A methionine of the target, a Fido domain-containing protein from Deinococci, lay where several helices of a 78-residue minibinder converged, within a largely nonpolar site flanked by charged side chains. Every structure and effect described here was predicted, and none rests on measurement.

Target sequence: MDYPTKKYVLELHDDVLEVSEGRPGVAHIGVIESAVSKPVTSLGGEDAYPTFFTKLAAIGYTLAHDHGFSDGNKRTALQVMLNVLEANGFYPDPSDREKVTAAILAAMNLLDVAGLRVTLMLWCGIDPADAEA

Starting binder sequence: MKDFEEILPDLKTVFIYVKKGDVEKAREYLNEVKKSMDEKSKEKLIKILVKDGFDILESFGVSYDELEETVDKKLKKI

Here is the predicted structure of the unmutated complex.
């Protein structure tokens, strides 16, 4: 499974701002570094986020919630998650309303990492009860 | 396992708090609702929250542009 790099996230954020005319800038680079580190984060010698969908949800949640950029955090988080799903052979099919709703709820901590994992799986047509995804 | 008609009133209450800008109360209420749910019920709650949340907010007369602006202001203060 391929996960986003810091460079990829920063480039995608630039693209998001070009479309939306948001304020440029990284407010807290440590948040971006934390987000891209989620796939290899370890607890007691095991992955803190053990599955692809949980790893990606942790990346997206951190980007949406923890305010790493001055502007465009929610939109960048959403675009990163969707692009990474497609790059790994998944075909997410959320409506525009679902995308905006999920991004806003994640930013507000009304949709946590576990909930975002479920959301991403449902968008890909995968039963969330599938423990290996 | 709860069905849609049992879950929807609780979600409307969550979104009433969101409309008021009271994100902490919305989160606290949602967490209390989840305490009584098994995992299948929680998955159904999340599906409804994401799929129907927009329509619930629109029924209160809130546009997405206004909501996004309000949320961005609140998060920057946190």
């Amino acid at each position: 499974m391929d996960y986003p790099t810091k460079k990829y996230v920063l480039e995608l954020h630039d693209d998001v701002l070009e479309v939306s005319e948001g304020r440029p800038g990284v407010a807290h680079i440590g948040v971006i570094e934390s987000a891209v580190s989620k796939p290899v984060t370890s607890l007691g010698g095991e992955d803190a986020y053990p599955t692809f969908f949980t790893k990606l949800a942790a990346i997206g949640y951190t980007l949406a919630h923890d305010h790493g950029f001055s502007d465009g955090n929610k939109r960048t988080a959403l675009q990163v998650m969707l692009n990474v799903l497609e790059a790994n052979g998944f075909y997410p099919d959320p409506s525009d309303r679902e995308k905006v709703t999920a991004a806003i709820l994640a930013a507000m901590n009304l949709l946590d990492v576990a909930g975002l994992r479920v959301t991403l799986m449902l968008w890909c047509g995968i039963d969330p009860a599938d423990a290996e995804a | 396992m709860k069905d849609f008609e049992e879950i929807l009133p609780d979600l409307k209450t969550v979104f009433i708090y969101v409309k008021k800008g009271d994100v902490e109360k919305a989160r606290e209420y949602l967490n209390e609702v989840k305490k009584s749910m098994d995992e299948k019920s929680k998955e159904k709650l999340i599906k409804i929250l994401v799929k129907d949340g927009f329509d619930i907010l629109e029924s209160f007369g809130v546009s997405y542009d206004e909501l996004e602006e309000t949320v961005d202001k609140k998060l920057k203060k946190i």

That methionine, target Met108, was contacted by binder Val18, Val23 and Val71. Binder helix 3 lay along target Leu105, Leu111, Val118 and Leu122, while acidic binder residues paired with target Arg97 and Lys74. Each round edited the incumbent, the best binder up to that point, and edits were carried forward only when the variant replaced it.

Round 1 combined Ala26Ile in helix 2, where alanine grazed target Leu110, with Val71Phe in helix 4, where valine rested on target Met108. When the pair was modeled, the complex was strongly destabilized. No reliable binding pose emerged; both edits added bulk, possibly more than this region could accommodate.

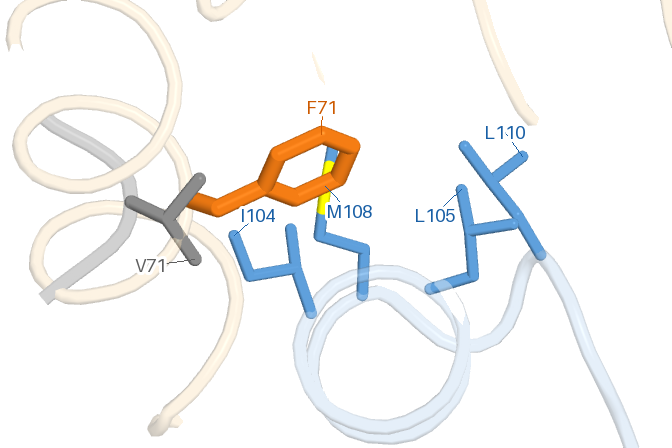
Val71Phe overlaid on the earlier pose near target Ile104, Leu105, Met108 and Leu110, with the old side chain gray, the new one orange and target residues blue. Dashes in these pictures mark polar contacts in a single prediction; only those that persist from model to model count as bonds in the text.

Round 2 made Val50Arg, Phe54Tyr and Asp55Glu in helix 3. The valine had nestled among target Glu98, Leu111 and Thr119, while the phenylalanine leaned on target Arg97 and the aspartate formed a salt bridge to it. Under these edits, predicted affinity fell sharply. The binder could not be placed with confidence. Burying a long, charged arginine in place of valine was a plausible cause, though not an isolated one.

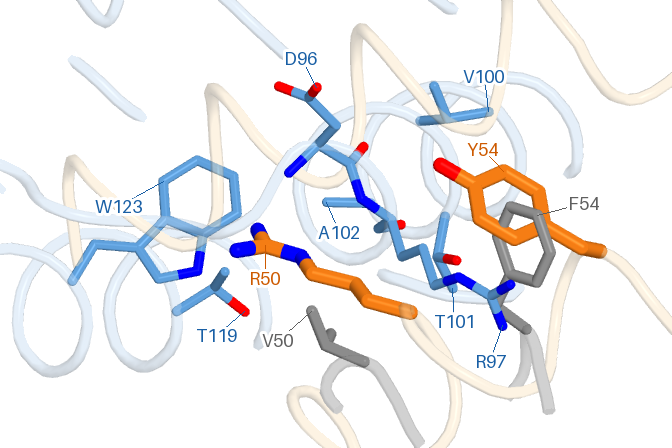
Val50Arg and Phe54Tyr overlaid on the earlier pose near target Arg97, Ala102 and Thr119.

Round 3 paired Phe15Leu in helix 1, at a contact with target Leu105, and Glu58Leu in helix 3, at a salt bridge with target Arg97. Benchmarked against the incumbent, the variant ranked lower for predicted binding. Neither leucine held a lasting contact, and binder Tyr64 lost its packing on target Val100 and Thr101 and its hydrogen bond to the latter. Losing reach at one position and charge at the other may have loosened the neighboring interface.

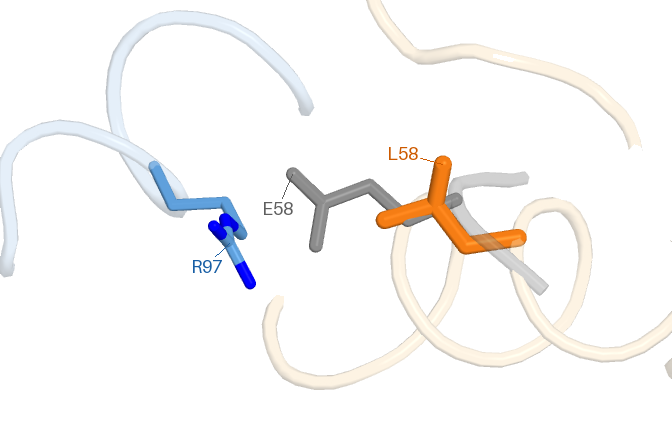
Glu58Leu beside target Arg97.

Round 4 introduced Val18Thr in helix 1, where valine touched target Met108, and Asp55Glu at the salt bridge to target Arg97. The variant was predicted to bind far more weakly than the incumbent. Without a dependable pose, the cause remained open: threonine put a hydroxyl at a nonpolar contact, and glutamate kept the charge but lengthened its reach.

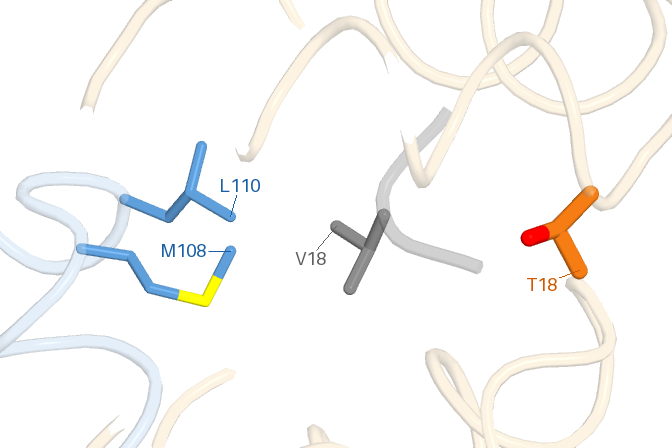
Val18Thr overlaid on the earlier pose near target Met108 and Leu110.

Round 5 comprised Phe15Trp, Lys47Ile and Asp72Met. The phenylalanine had contacted target Leu105, the helix 3 lysine had lain against target Leu122, and the helix 4 aspartate had paired with target Lys74. When these edits were modeled, the complex lost much of its stability. No convincing arrangement was found. Methionine could not preserve the salt bridge, and tryptophan may have been too large, but the effects were inseparable.

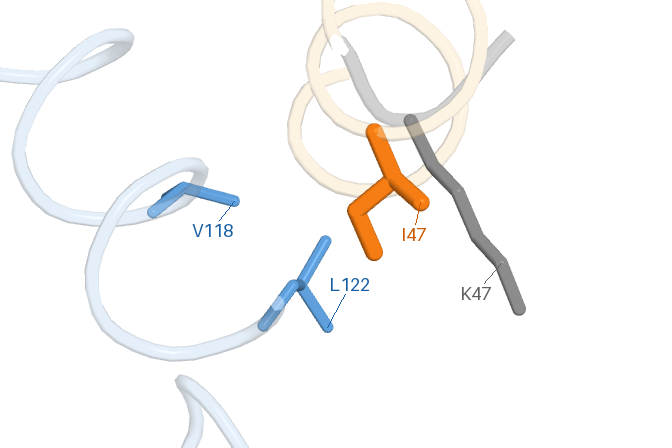
Lys47Ile overlaid on the earlier pose near target Val118 and Leu122.

Round 6 tested Phe60Ile alone, at a helix 3 position without sustained target contact. Under this edit, predicted affinity rose, and the variant became the incumbent. Isoleucine also stayed off the target, but binder Arg27 gained a hydrogen bond to the backbone of target Met108. The benefit was presumably indirect, perhaps arising from altered packing among the binder's own helices.

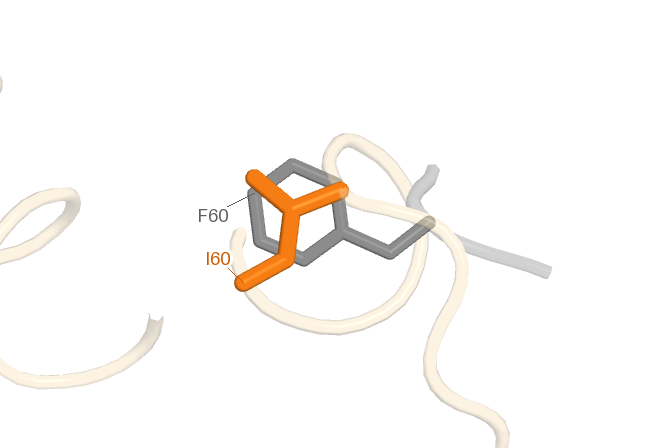
Phe60Ile, with no target residue near enough to be drawn.

Round 7 joined Phe54Gln, at the contact with target Arg97, to Tyr64Met in helix 4, where tyrosine now covered target Val100 and Ile104. Against the incumbent, the variant ranked far lower for predicted binding. Glutamine still met target Arg97, and methionine reached target Arg97 and Val100, but the binder shifted. It lost the new Arg27 hydrogen bond, a salt bridge from its Lys40 to target Asp127, and the contact of its Glu43 with target Val118. One or both aromatic rings probably helped set the binder's orientation.

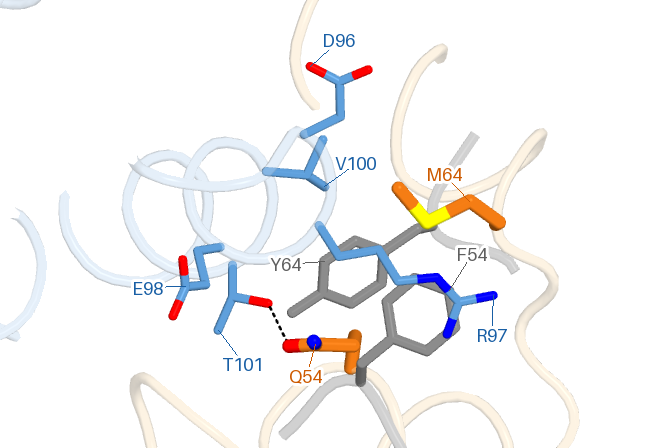
Tyr64Met and Phe54Gln near target Arg97, Val100 and Thr101, with the old binder overlaid on the new pose.

Round 8 made Arg27Met in helix 2 and Asp72Glu. The arginine had hydrogen-bonded to the backbone of target Met108 and Asn109, and the aspartate had paired with target Lys74. Relative to the incumbent, the variant was expected to bind much more weakly. Its placement was uncertain. Methionine cannot donate those hydrogen bonds, although the longer acid may also have contributed.

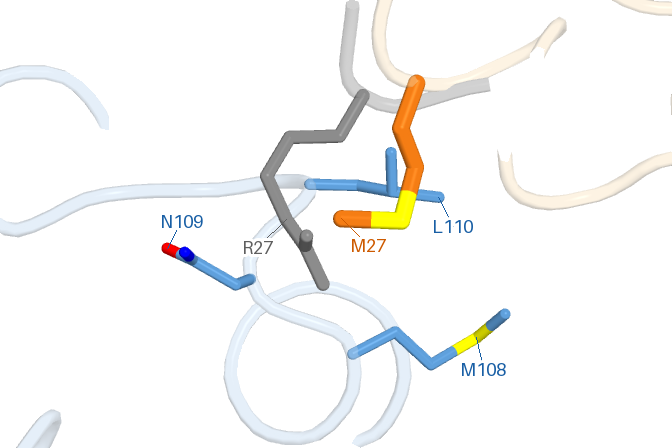
Arg27Met overlaid on the earlier pose near target Met108, Asn109 and Leu110.

Round 9 combined Val14Thr in helix 1, at a contact with target Leu110, and Glu43Ile in helix 3, where glutamate lay on target Val118 and Pro128, close to the like charge of target Asp127. When the pair was modeled, the complex was stabilized, and both edits were kept. Isoleucine retained that packing and added target Ala129, whereas threonine only brushed target Leu110 and binder Lys40 lost its salt bridge. Replacing a repelled acid with a hydrophobic side chain on a nonpolar patch likely outweighed those losses.

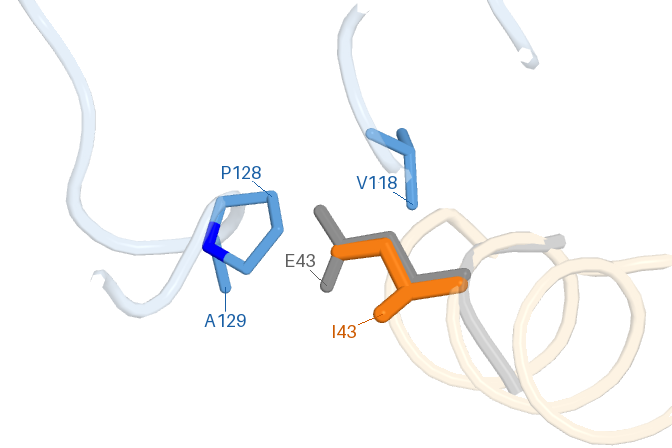
Glu43Ile beside target Val118, Pro128 and Ala129.

Round 10 introduced Leu11Val, at a helix 1 position with no persistent target contact, and Ile78Arg at the C terminus, which skimmed target His28. Under these edits, computed affinity moved upward, and both were carried forward. Valine remained off the interface, and arginine only grazed target His28 and His67. Binder Val50 gained target Ala102, while binder Val18 lost target Met108. These contacts did not clearly explain the gain.

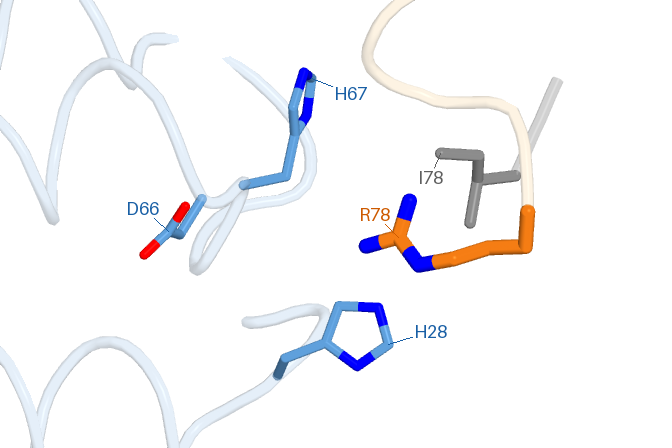
Ile78Arg near target His28, Asp66 and His67, with the old binder overlaid on the new pose.

Round 11 made Leu30Phe in helix 2, against target Leu110, and Leu67Phe in helix 4, against target Ile104 and Met108. Compared with the incumbent, the variant ranked lower for predicted binding. Binder Phe30 kept its partner, but binder Phe67 retained only target Ile104, and binder Val50 lost target Leu111. Binder Thr14, Val18 and Arg27 gained contacts around target Met108 and Leu110, so the larger rings seemed to redistribute packing without improving the fit.

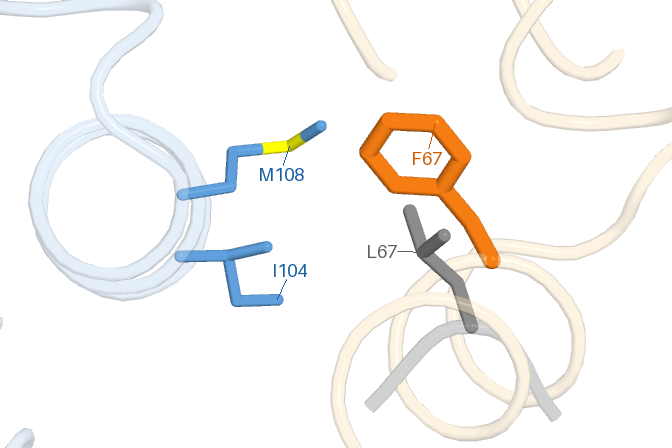
Leu67Phe beside target Ile104 and Met108.

Round 12 comprised Val23Ala, Lys51Tyr and Leu75Met, in helices 2, 3 and 4, where the old residues touched target Met108, Glu98 and His67, respectively. The variant was predicted to bind more tightly than the incumbent and replaced it. Tyrosine kept target Glu98 and added target Leu122 and Trp123, while methionine spanned target His65 and His67. Alanine scarcely reached target Met108, but binder Val18 regained its contact there, and binder Arg27 recovered its hydrogen bond to that residue and settled against target Leu110. Broader coverage by the ring and the flexible methionine may have helped, as may the room left by alanine.

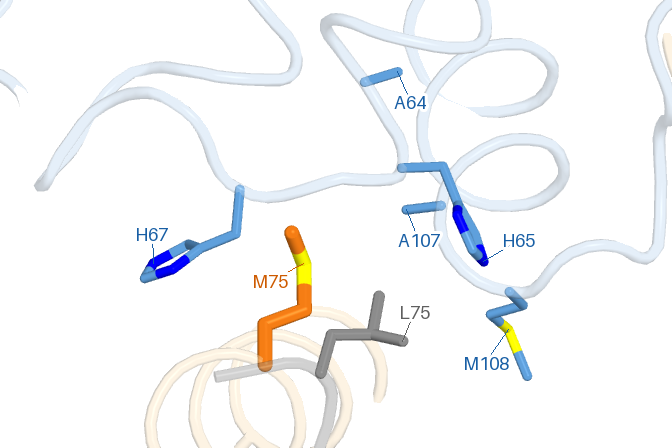
Leu75Met beside target Ala64, His65, His67, Ala107 and Met108.

Round 13 paired Glu39Leu, at a helix 3 position lacking a regular target partner, with Leu67Phe at the contact with target Ile104 and Met108. When these edits were modeled, the complex was destabilized. The new leucine reached target Ala129 and the phenylalanine added target Leu105, but binder Leu49 lost target Leu105 and binder Phe54 lost target Val100. The ring may have gained its contact at the expense of helix 3.

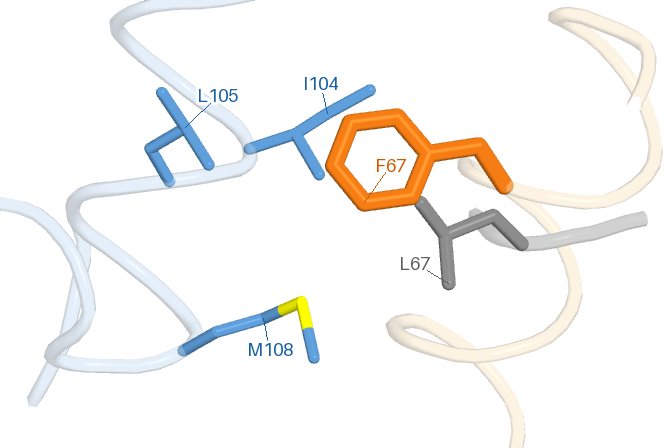
Leu67Phe beside target Ile104, Leu105 and Met108.

Round 14 combined Val62Met, in a loop without stable target contact, with Leu67Phe, again replacing the leucine on target Ile104 and Met108. Under this pair, predicted affinity declined. Methionine found no lasting partner, the ring again added target Leu105, and binder Leu49 and Phe54 lost the same contacts as before. That recurrence with a different accompanying edit pointed to Leu67Phe.

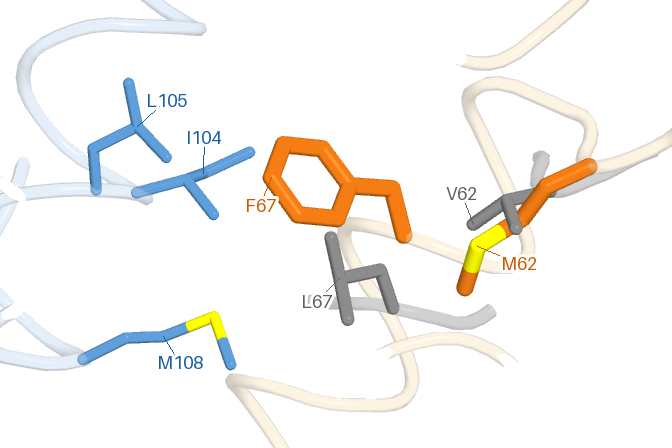
Leu67Phe and Val62Met, shown with target Ile104, Leu105 and Met108.

Round 15 joined the same Leu67Phe edit to Thr13Ile in helix 1, where threonine had no consistent contact with the target. Benchmarked against the incumbent, the variant ranked far lower for predicted binding. No trustworthy pose was obtained, so contacts could not explain the size of the drop; Thr13Ile may have compounded crowding by the ring.

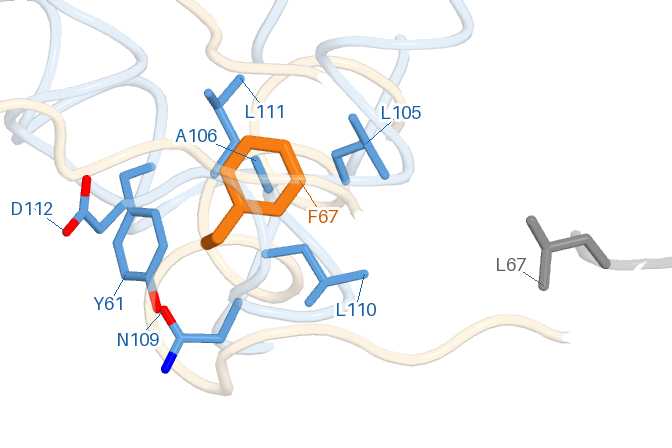
Leu67Phe overlaid on the earlier pose, with target residues including Leu105, Asn109 and Leu110.

Round 16 made Ile43Gly, where isoleucine covered target Val118, Pro128 and Ala129, and Glu58Asn, where glutamate by then only brushed target Arg97. The variant was expected to bind far more weakly than the incumbent. It adopted no well-defined pose. Glycine removes side-chain packing and tends to weaken helices, making it the likelier cause, though neither edit was tested alone.

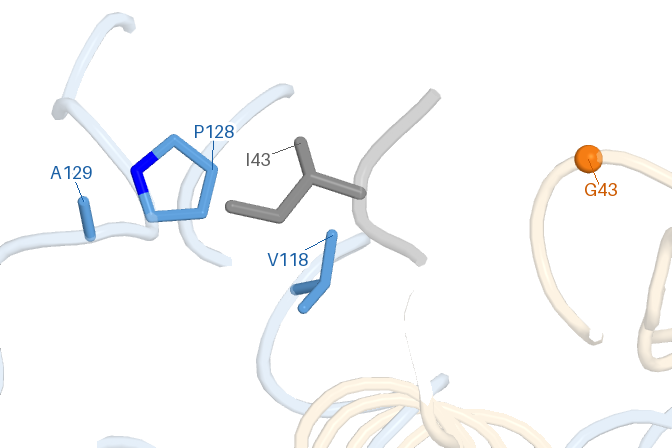
Ile43Gly overlaid on the earlier pose near target Val118, Pro128 and Ala129.

Round 17 comprised Phe15Tyr and Val18Ile, at contacts with target Leu105 and Met108, respectively, and Lys77Ile in helix 4, where lysine had no steady partner. When these edits were modeled, the complex became less stable. Tyrosine kept target Leu105, binder Ile18 and Ala26 picked up target Leu110, and binder Ile77 reached target His67. However, binder Lys34 lost its salt bridge to target Asp112, and binder Leu49 and Phe54 parted from target Leu105 and Val100. Added bulk on helix 1 may have eased helix 3 away from the surface.

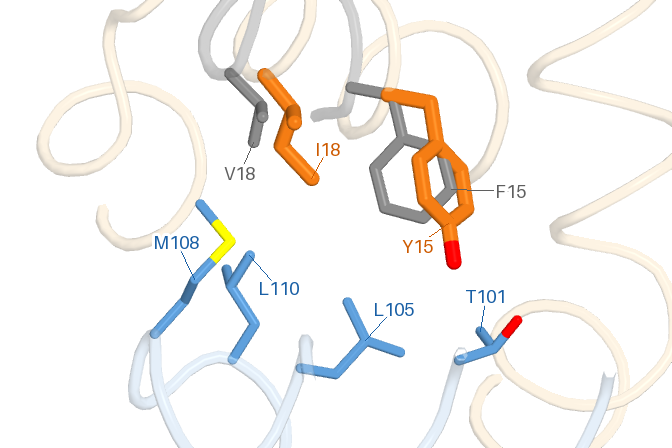
Val18Ile and Phe15Tyr beside target Thr101, Leu105, Met108 and Leu110.

The best design overall was the round 12 variant, which ranked far above the start for predicted binding and had a confidently modeled interface. It carried Leu11Val, Val14Thr, Val23Ala, Glu43Ile, Lys51Tyr, Phe60Ile, Leu75Met and Ile78Arg.

Final binder sequence: MKDFEEILPDVKTTFIYVKKGDAEKAREYLNEVKKSMDEKSKIKLIKILVYDGFDILESIGVSYDELEETVDKKMKKR

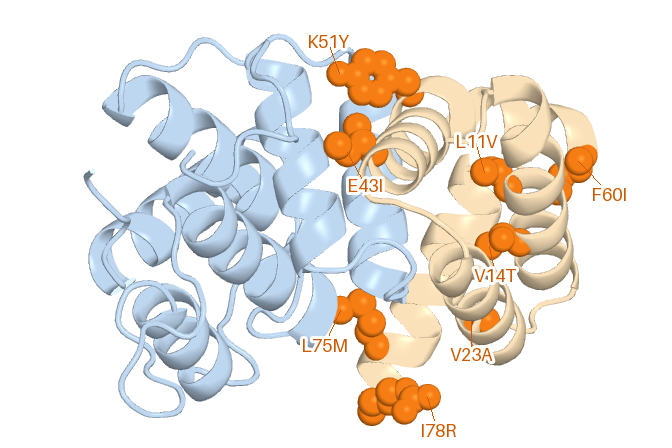
The whole final complex, with the target pale blue, the binder pale orange and side chains differing from the start as orange spheres.

The predictions favored a closely fitted hydrophobic center. On binder helix 3, this meant aliphatic Ile43, Ile46, Leu49 and Val50 along the surface formed by target Leu105, Leu111, Val118 and Pro128. Around target Ile104, Met108 and Leu110, it meant moderately sized binder Val18, Leu30, Leu67 and Val71. Aromatic rings suited binder position 15 on target Leu105, position 51 on target Leu122 and Trp123, and positions 54 and 64 around target Val100, while a flexible methionine at binder position 75 suited target His65 and His67.

Around that center, the predictions favored matched polar partners: binder Arg27 for the backbone of target Met108, binder Lys34 for target Asp112, binder Asp55 for target Arg97, and binder Glu68 and Asp72 for target Lys74. They disfavored binders with phenylalanine at 67 or 71, arginine at 50, glutamate or glycine at 43, lengthened acids at 55 or 72, or no rings at 54 and 64, although these inferences all rested on combined edits. New contacts were not enough to improve predicted binding in variants that also gave up central packing by helix 3.